# Tuning a nanobody against a LisH domain-containing protein

The target is a LisH domain-containing protein from Nitrososphaera.

Target sequence: MEQDELIGGSSLRAGLSRSRDVLGDEVMQVIFRYLERSGFRFSSDTKYPVSRVSMAIRDVLGDYGTDIIMKNLIHEVDNT

Starting nanobody, numbered sequentially rather than by an antibody scheme: QVQLVESGGALVQPGGSLRLSCAASGFTVSNANMRWYRQAPGKEREWVAGIYRVLDLTSYEDSVEGRFTISRDDARNTVYLQMNSLKPEDTAVYYCTKPKSSHLLWSGGEYWGQGTQVTVSS

The predicted pose of the binder on its target:
Amino acid sequence: MEQDELIGGSSLRAGLSRSRDVLGDEVMQVIFRYLERSGFRFSSDTKYPVSRVSMAIRDVLGDYGTDIIMKNLIHEVDNT
Amino acid sequence: QVQLVESGGALVQPGGSLRLSCAASGFTVSNANMRWYRQAPGKEREWVAGIYRVLDLTSYEDSVEGRFTISRDDARNTVYLQMNSLKPEDTAVYYCTKPKSSHLLWSGGEYWGQGTQVTVSS
Repeated sequence: MEQDELIGGSSLRAGLSRSRDVLGDEVMQVIFRYLERSGFRFSSDTKYPVSRVSMAIRDVLGDYGTDIIMKNLIHEVDNT
Repeated sequence: QVQLVESGGALVQPGGSLRLSCAASGFTVSNANMRWYRQAPGKEREWVAGIYRVLDLTSYEDSVEGRFTISRDDARNTVYLQMNSLKPEDTAVYYCTKPKSSHLLWSGGEYWGQGTQVTVSS
């Protein structure tokens, strides 16, 4: 419950994109498509619980990969 | 014992179509992430397409998207690559692969088939 801070859809896109050099284009495609199929939009008028984002990414990457991506999402939030 | 056997490669003219098959044994293709790679003469191996355990999502390298389609047939335990609008640049040996891990991030390697030759030439 204490980790239900919100992230905007545009910030989510930006934070995910920071991971491209580590993850590569294939993995990035899968994550973006999985999130879209899971109901996420990447627009500035949307917001989502960080915990919901983390759970969805974990379905694709497992725990270790999720920790990498969530670090970049937190960096994006800190820069707004 | 994991085995992957590709077939269906041929010589075709530009604009033609081919369907490649990857017959798998030792695991169930529906529970795995499966990929196609290709290697053109004198070039490094490049990723072409993938079909994934999560929601049967698919992904493609930019130059083949819209022309190539990856799919699988669970009853035959086989993965396909349908290649349409073939170009000379698609000439390569095509390989089917299975990552050793069920997750996409760095799995400790992949199992590889022997490859099948596709040649697009007039």

All structures and outcomes here are predictions from a model, and none has been checked by experiment.

## CDR2 and the target's E26–R37 helix

The first trial is Y52→I, in the binder's CDR2 loop. Y52 hydrogen-bonds to target E26 and rests against both E26 and V30. Predicted affinity falls, and the model cannot settle on a pose. Isoleucine is hydrophobic but has neither a ring nor a hydroxyl, so one or both probably matter here.

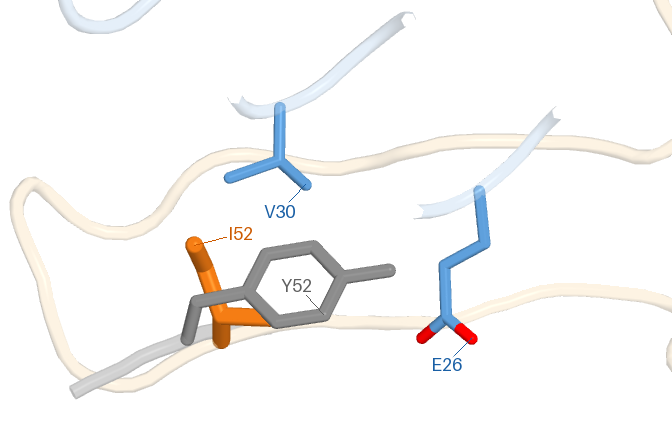
Y52→I beside target E26 and V30, with the old side chain in gray, the new one in orange and target residues in blue. Dashes in these pictures mark polar contacts in a single prediction; the discussion ignores those that don't recur across predictions.

Y52→D replaces the same tyrosine, the partner of target E26 and V30, with a small acid. Predicted binding is greatly reduced, again without a reliable pose. Aspartate also lacks the ring, and it likely adds repulsion from the negatively charged E26.

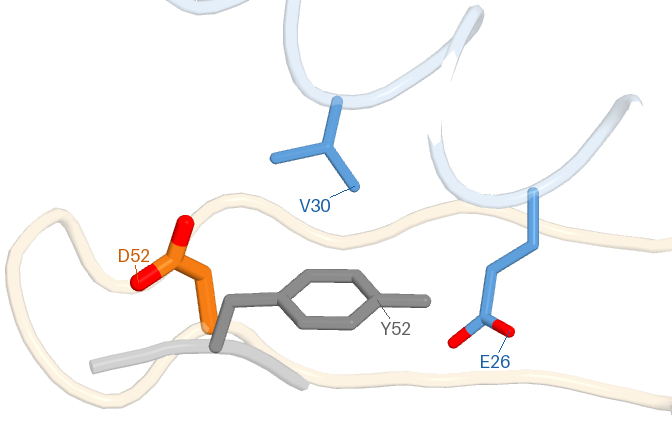
Y52→D laid onto the earlier design's pose, with target E26 and V30.

Next is T58→E, at a binder residue whose backbone hydrogen-bonds to target R33. Predicted binding is essentially unchanged, so the starting design stays the running best. Glutamate keeps the backbone bond but forms no salt bridge with the arginine, which may be why its charge brings no benefit.

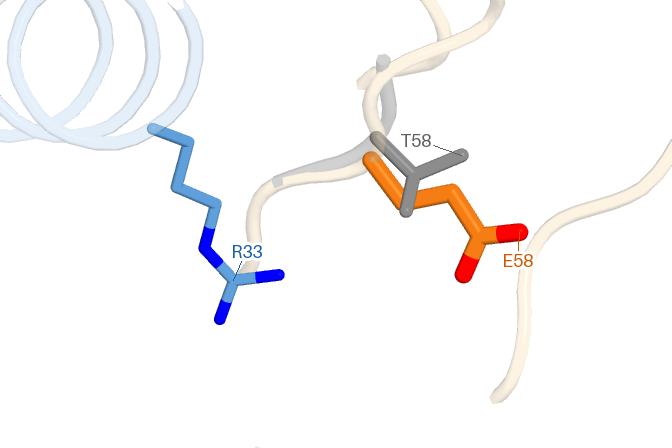
T58→E next to target R33.

L57→M alters a leucine that lies against target R33, Y34 and R37. Predicted affinity holds about level, and leucine stays. Methionine still meets R33 and Y34 but not R37. Elsewhere, binder S59 leaves target Q29, and binder E65 loses its salt bridge to target R33. A flexible hydrophobic residue seems acceptable here, though the contacts do not explain why these losses cost so little.

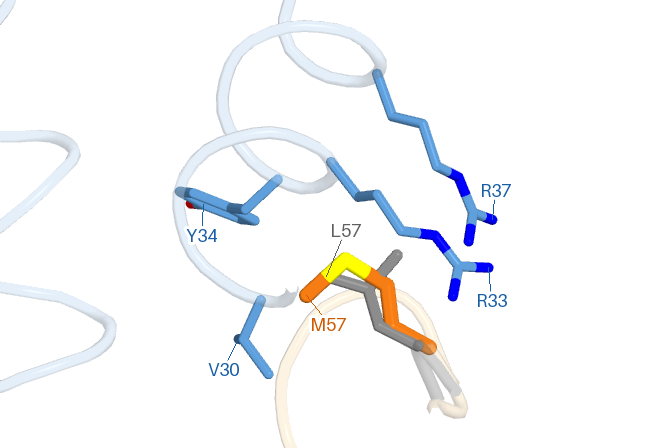
L57→M among target V30, R33, Y34 and R37.

## CDR1 and target E26

R35→E reverses the charge of a CDR1 arginine that leans on target E26 and forms a salt bridge with it. This is predicted to impair binding severely. No dependable pose emerges, and the likely cause is that an attractive pair has become two acids facing each other.

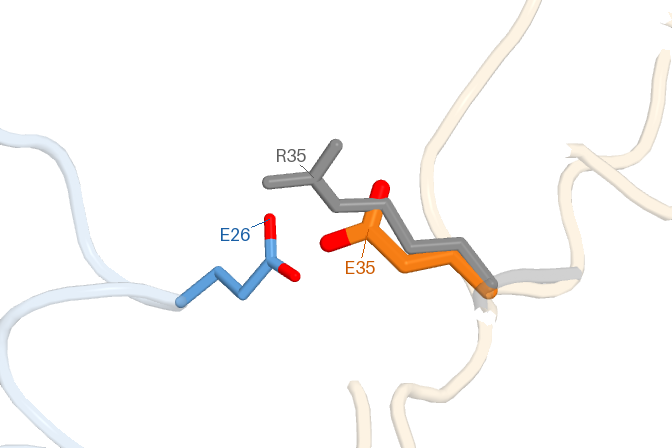
R35→E laid onto the earlier design's pose, with target E26.

## CDR3 and the edges of the interface

W106→P replaces a CDR3 tryptophan that has no consistent contact with the target. Predicted affinity rises, making this the running best. The proline touches target Y64. It also restricts the backbone, so it may help hold the loop in a shape suited to the target.

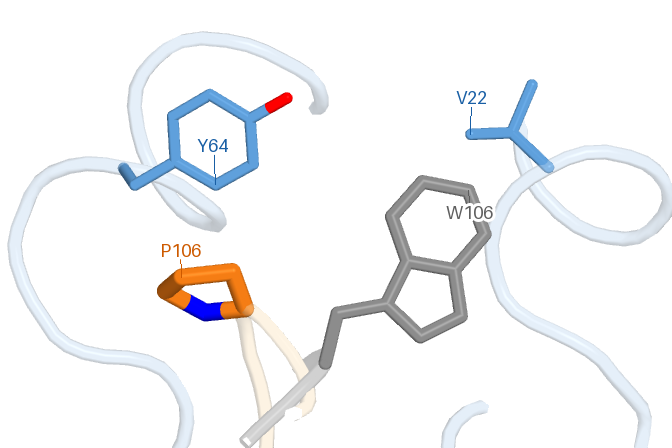
W106→P with target V22 and Y64.

In the same loop, H103→Y changes a histidine that sits against target L61 and G62. The substitution is expected to help and is carried forward. Tyrosine keeps both contacts and extends to target D59 and V60, suggesting that the larger ring covers this helix end better. Binder W47 also gains a hydrogen bond to target E26, while binder P106 parts from target Y64.

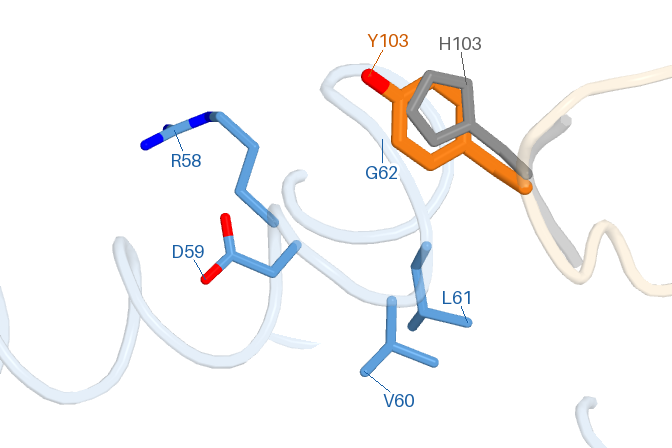
H103→Y with target R58, D59, V60, L61 and G62.

S59→A + S107→G trims two binder serines. S59, in CDR2, touches target Q29, while S107, in CDR3, has no lasting partner on the target. Predicted binding is improved, and both substitutions join the running best. A59 still touches Q29 and G107 still has no regular partner, so the contacts explain neither the gain nor which substitution supplies it.

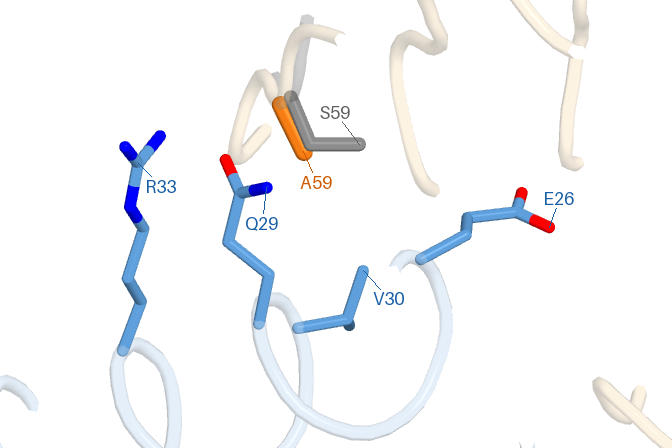
S59→A with target E26, Q29, V30 and R33.

## The hydrophobic surface around target V30 and V60

The next trial is R53→W + L104→Y. In the running best, binder R53 hydrogen-bonds to the backbone of target D59. Binder L104 nestles against target V27, V30 and V60 and shares a backbone-to-backbone hydrogen bond with V60. Predicted affinity falls steeply, and the pose becomes uncertain. Tyrosine may be too bulky for the valine cluster, or tryptophan may be a poor stand-in for the arginine. This trial cannot separate the two.

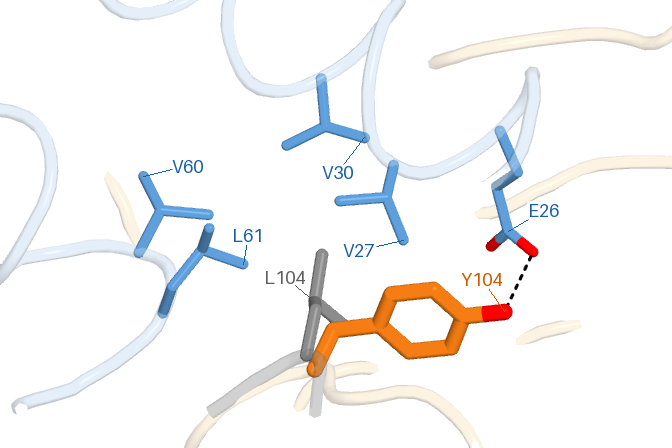
L104→Y with target E26, V27, V30, V60 and L61.

L55→H + L104→H swaps two leucines: L55, which lies on target Y34 and R37, and L104, on the target's valines. The pair is expected to hurt badly. H55 keeps only Y34. H104 touches target V27 and hydrogen-bonds to E26 but gives up V30 and V60, and binder Y103 loses target D59. A new polar bond apparently cannot repay the lost hydrophobic contact, though either substitution could carry most of the cost.

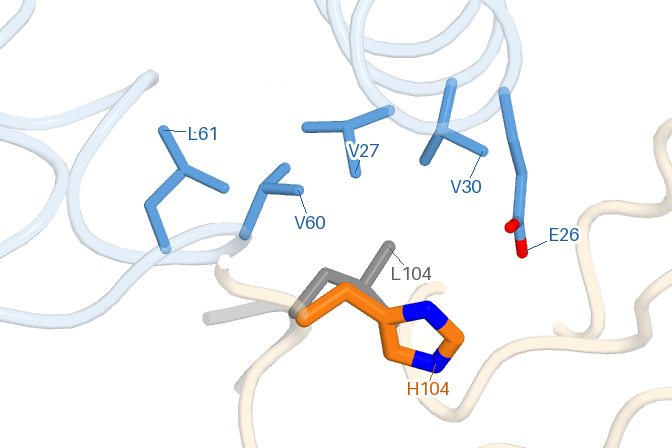
L104→H with target E26, V27, V30, V60 and L61.

R35→K + L104→S changes the arginine paired with target E26 along with the leucine on the valine cluster. Predicted affinity decreases. Lysine preserves the salt bridge and serine the backbone bond to target V60, but the packing against the valines disappears, as does binder R53's bond to target D59. That points toward the missing leucine, without clearing lysine.

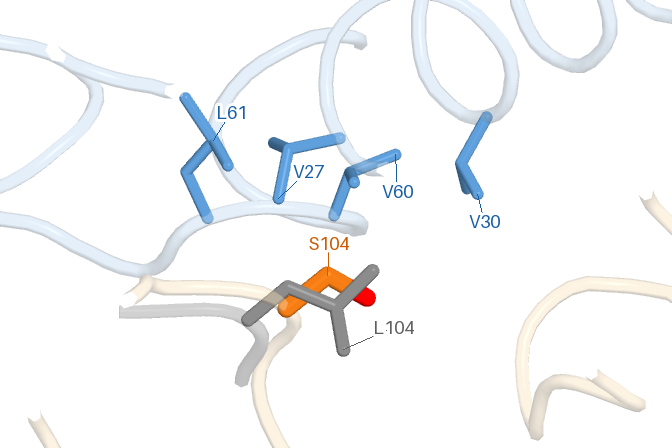
L104→S with target V27, V30, V60 and L61.

## CDR2 and CDR3 across the target's helices

L57→D puts an acid where binder L57 lies along target R33, Y34 and R37. Predicted binding is sharply reduced, and the model finds no convincing arrangement. Two arginines might look inviting to an aspartate, but their hydrocarbon stems and the neighboring tyrosine ring probably present a surface that prefers a nonpolar partner.

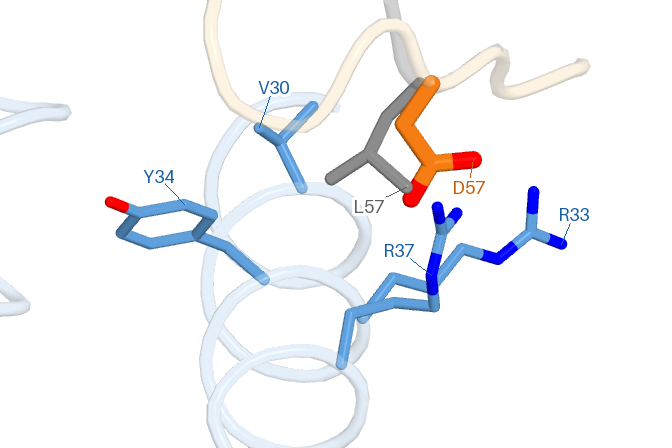
L57→D laid onto the earlier design's pose, with target V30, R33, Y34 and R37.

Y103→H + P106→W restores two starting residues. At this point binder Y103 spans target D59 through G62, and binder P106 touches target L23. Predicted affinity falls a long way. Histidine retreats to target L61 and G62. Tryptophan now meets target V22, L23, Y64 and I68, yet binder L104 loses target V27. The bulky ring may pull the loop from a better seat, though the two effects are mixed here. Extra contacts need not mean a better design.

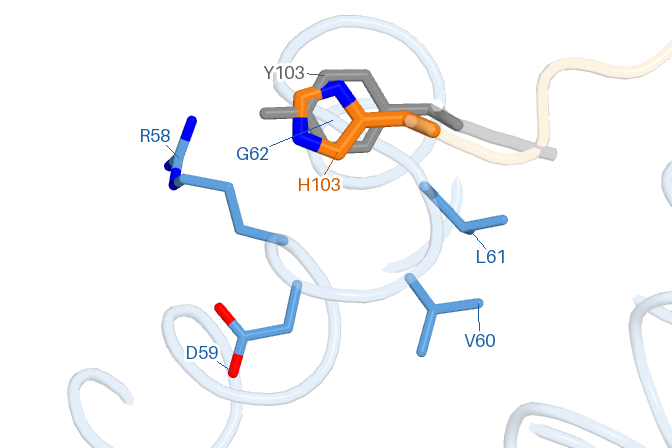
Y103→H with target R58, D59, V60, L61 and G62.

D56→G + L57→V changes neighbors in CDR2. D56 has no persistent target contact, while L57 rests on target R33, Y34 and R37. Together they are predicted to improve binding, and the variant becomes the running best. Valine keeps those partners and adds target V30, glycine just grazes R37, and binder L55 gains a backbone hydrogen bond to R37. Less favorably, binder D62 comes near the like-charged target D25, and binder P106 leaves target L23. A flexible glycine beside a compact valine may let the loop settle closer, but neither can be credited alone.

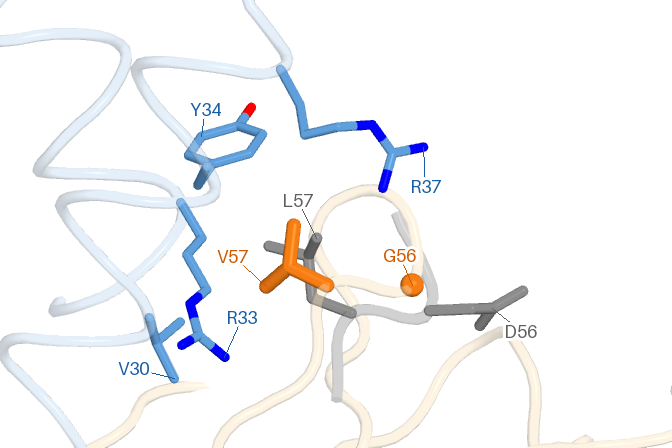
D56→G + L57→V with target V30, R33, Y34 and R37.

L104→A shortens the leucine that contacts target V27, V30 and V60, this time with no accompanying substitution. Predicted affinity decreases. Alanine retains the backbone bond to V60 but no longer packs against any of the valines. This is the cleanest evidence that the leucine side chain itself contributes, probably by burying their nonpolar surface.

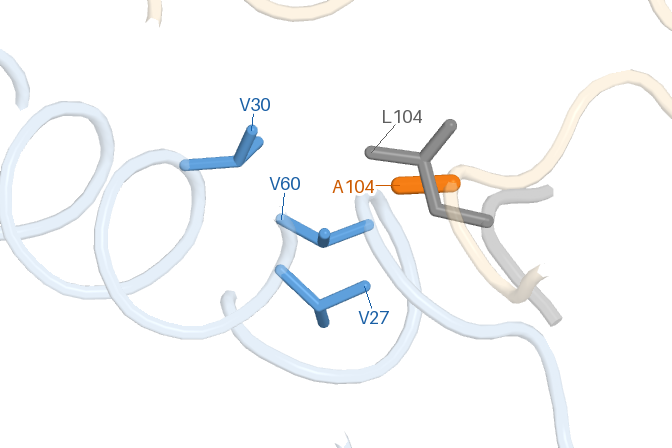
L104→A with target V27, V30 and V60.

T58→D replaces the threonine whose backbone bonds to target R33. Predicted binding is much reduced. Aspartate only brushes R33, and the hydrogen bond is gone. Binder R53 loses target D59, and binder V54 loses target Y34 and D59. Meanwhile binder W47 picks up target D25 and Q29, and binder L55 picks up target D59. Since glutamate was tolerated here in the starting design, charge alone is an unlikely explanation. Aspartate holds its carboxylate closer to the backbone and may distort the strand, though the surrounding loop has also changed since that trial.

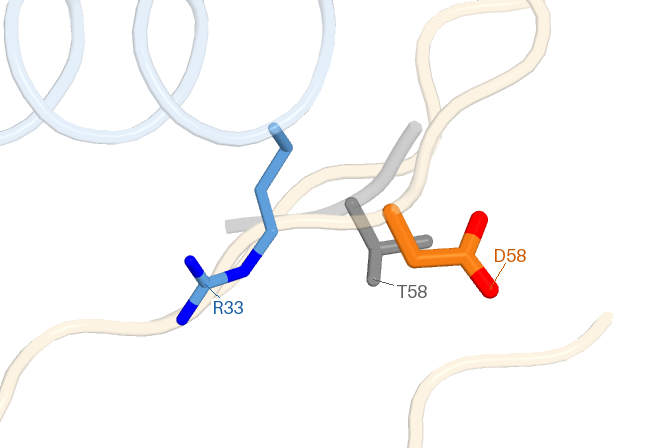
T58→D next to target R33.

## The whole interface

The best design overall carries D56→G + L57→V + S59→A + H103→Y + W106→P + S107→G. Its predicted binding is greatly improved over the start, and its interface is modelled with confidence.

Final sequence: QVQLVESGGALVQPGGSLRLSCAASGFTVSNANMRWYRQAPGKEREWVAGIYRVLGVTAYEDSVEGRFTISRDDARNTVYLQMNSLKPEDTAVYYCTKPKSSYLLPGGGEYWGQGTQVTVSS

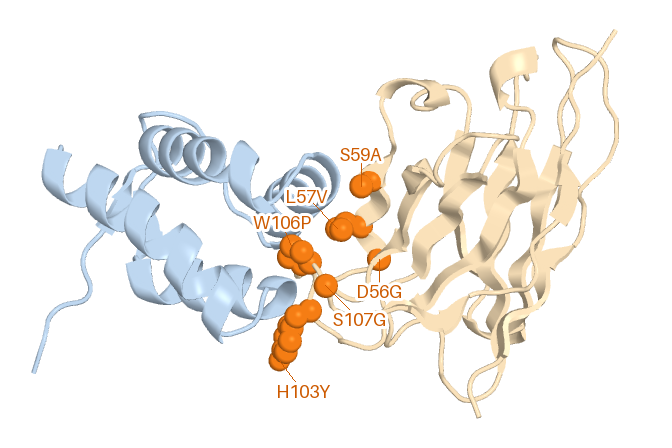
The final complex, with the target in pale blue, the binder in pale orange and the side chains that differ from the start as orange spheres.

The predictions favor a binder that meets target E26 with a positive charge at position 35 and a hydrogen-bonding tyrosine at 52. Around that polar anchor they favor nonpolar packing: leucine at binder 104 on target V27, V30 and V60, a hydrophobic residue such as valine at binder 57 against target R33, Y34 and R37, and tyrosine at binder 103 across target D59 to G62.

Backbone shape appears to matter too. The favored design keeps the backbone bond from binder 58 to target R33 and has proline at 106. Its small residues at 56, 59 and 107 are supported only as members of paired substitutions.

The predictions argue against glutamate at binder 35, isoleucine at 52, aspartate at 52, 57 or 58, and shrinking L104. Polar or aromatic replacements at 104 also fare poorly, though always alongside another substitution. In particular, the target's arginines are not reason enough to add an acid to the binder, since none placed beside them raises predicted affinity.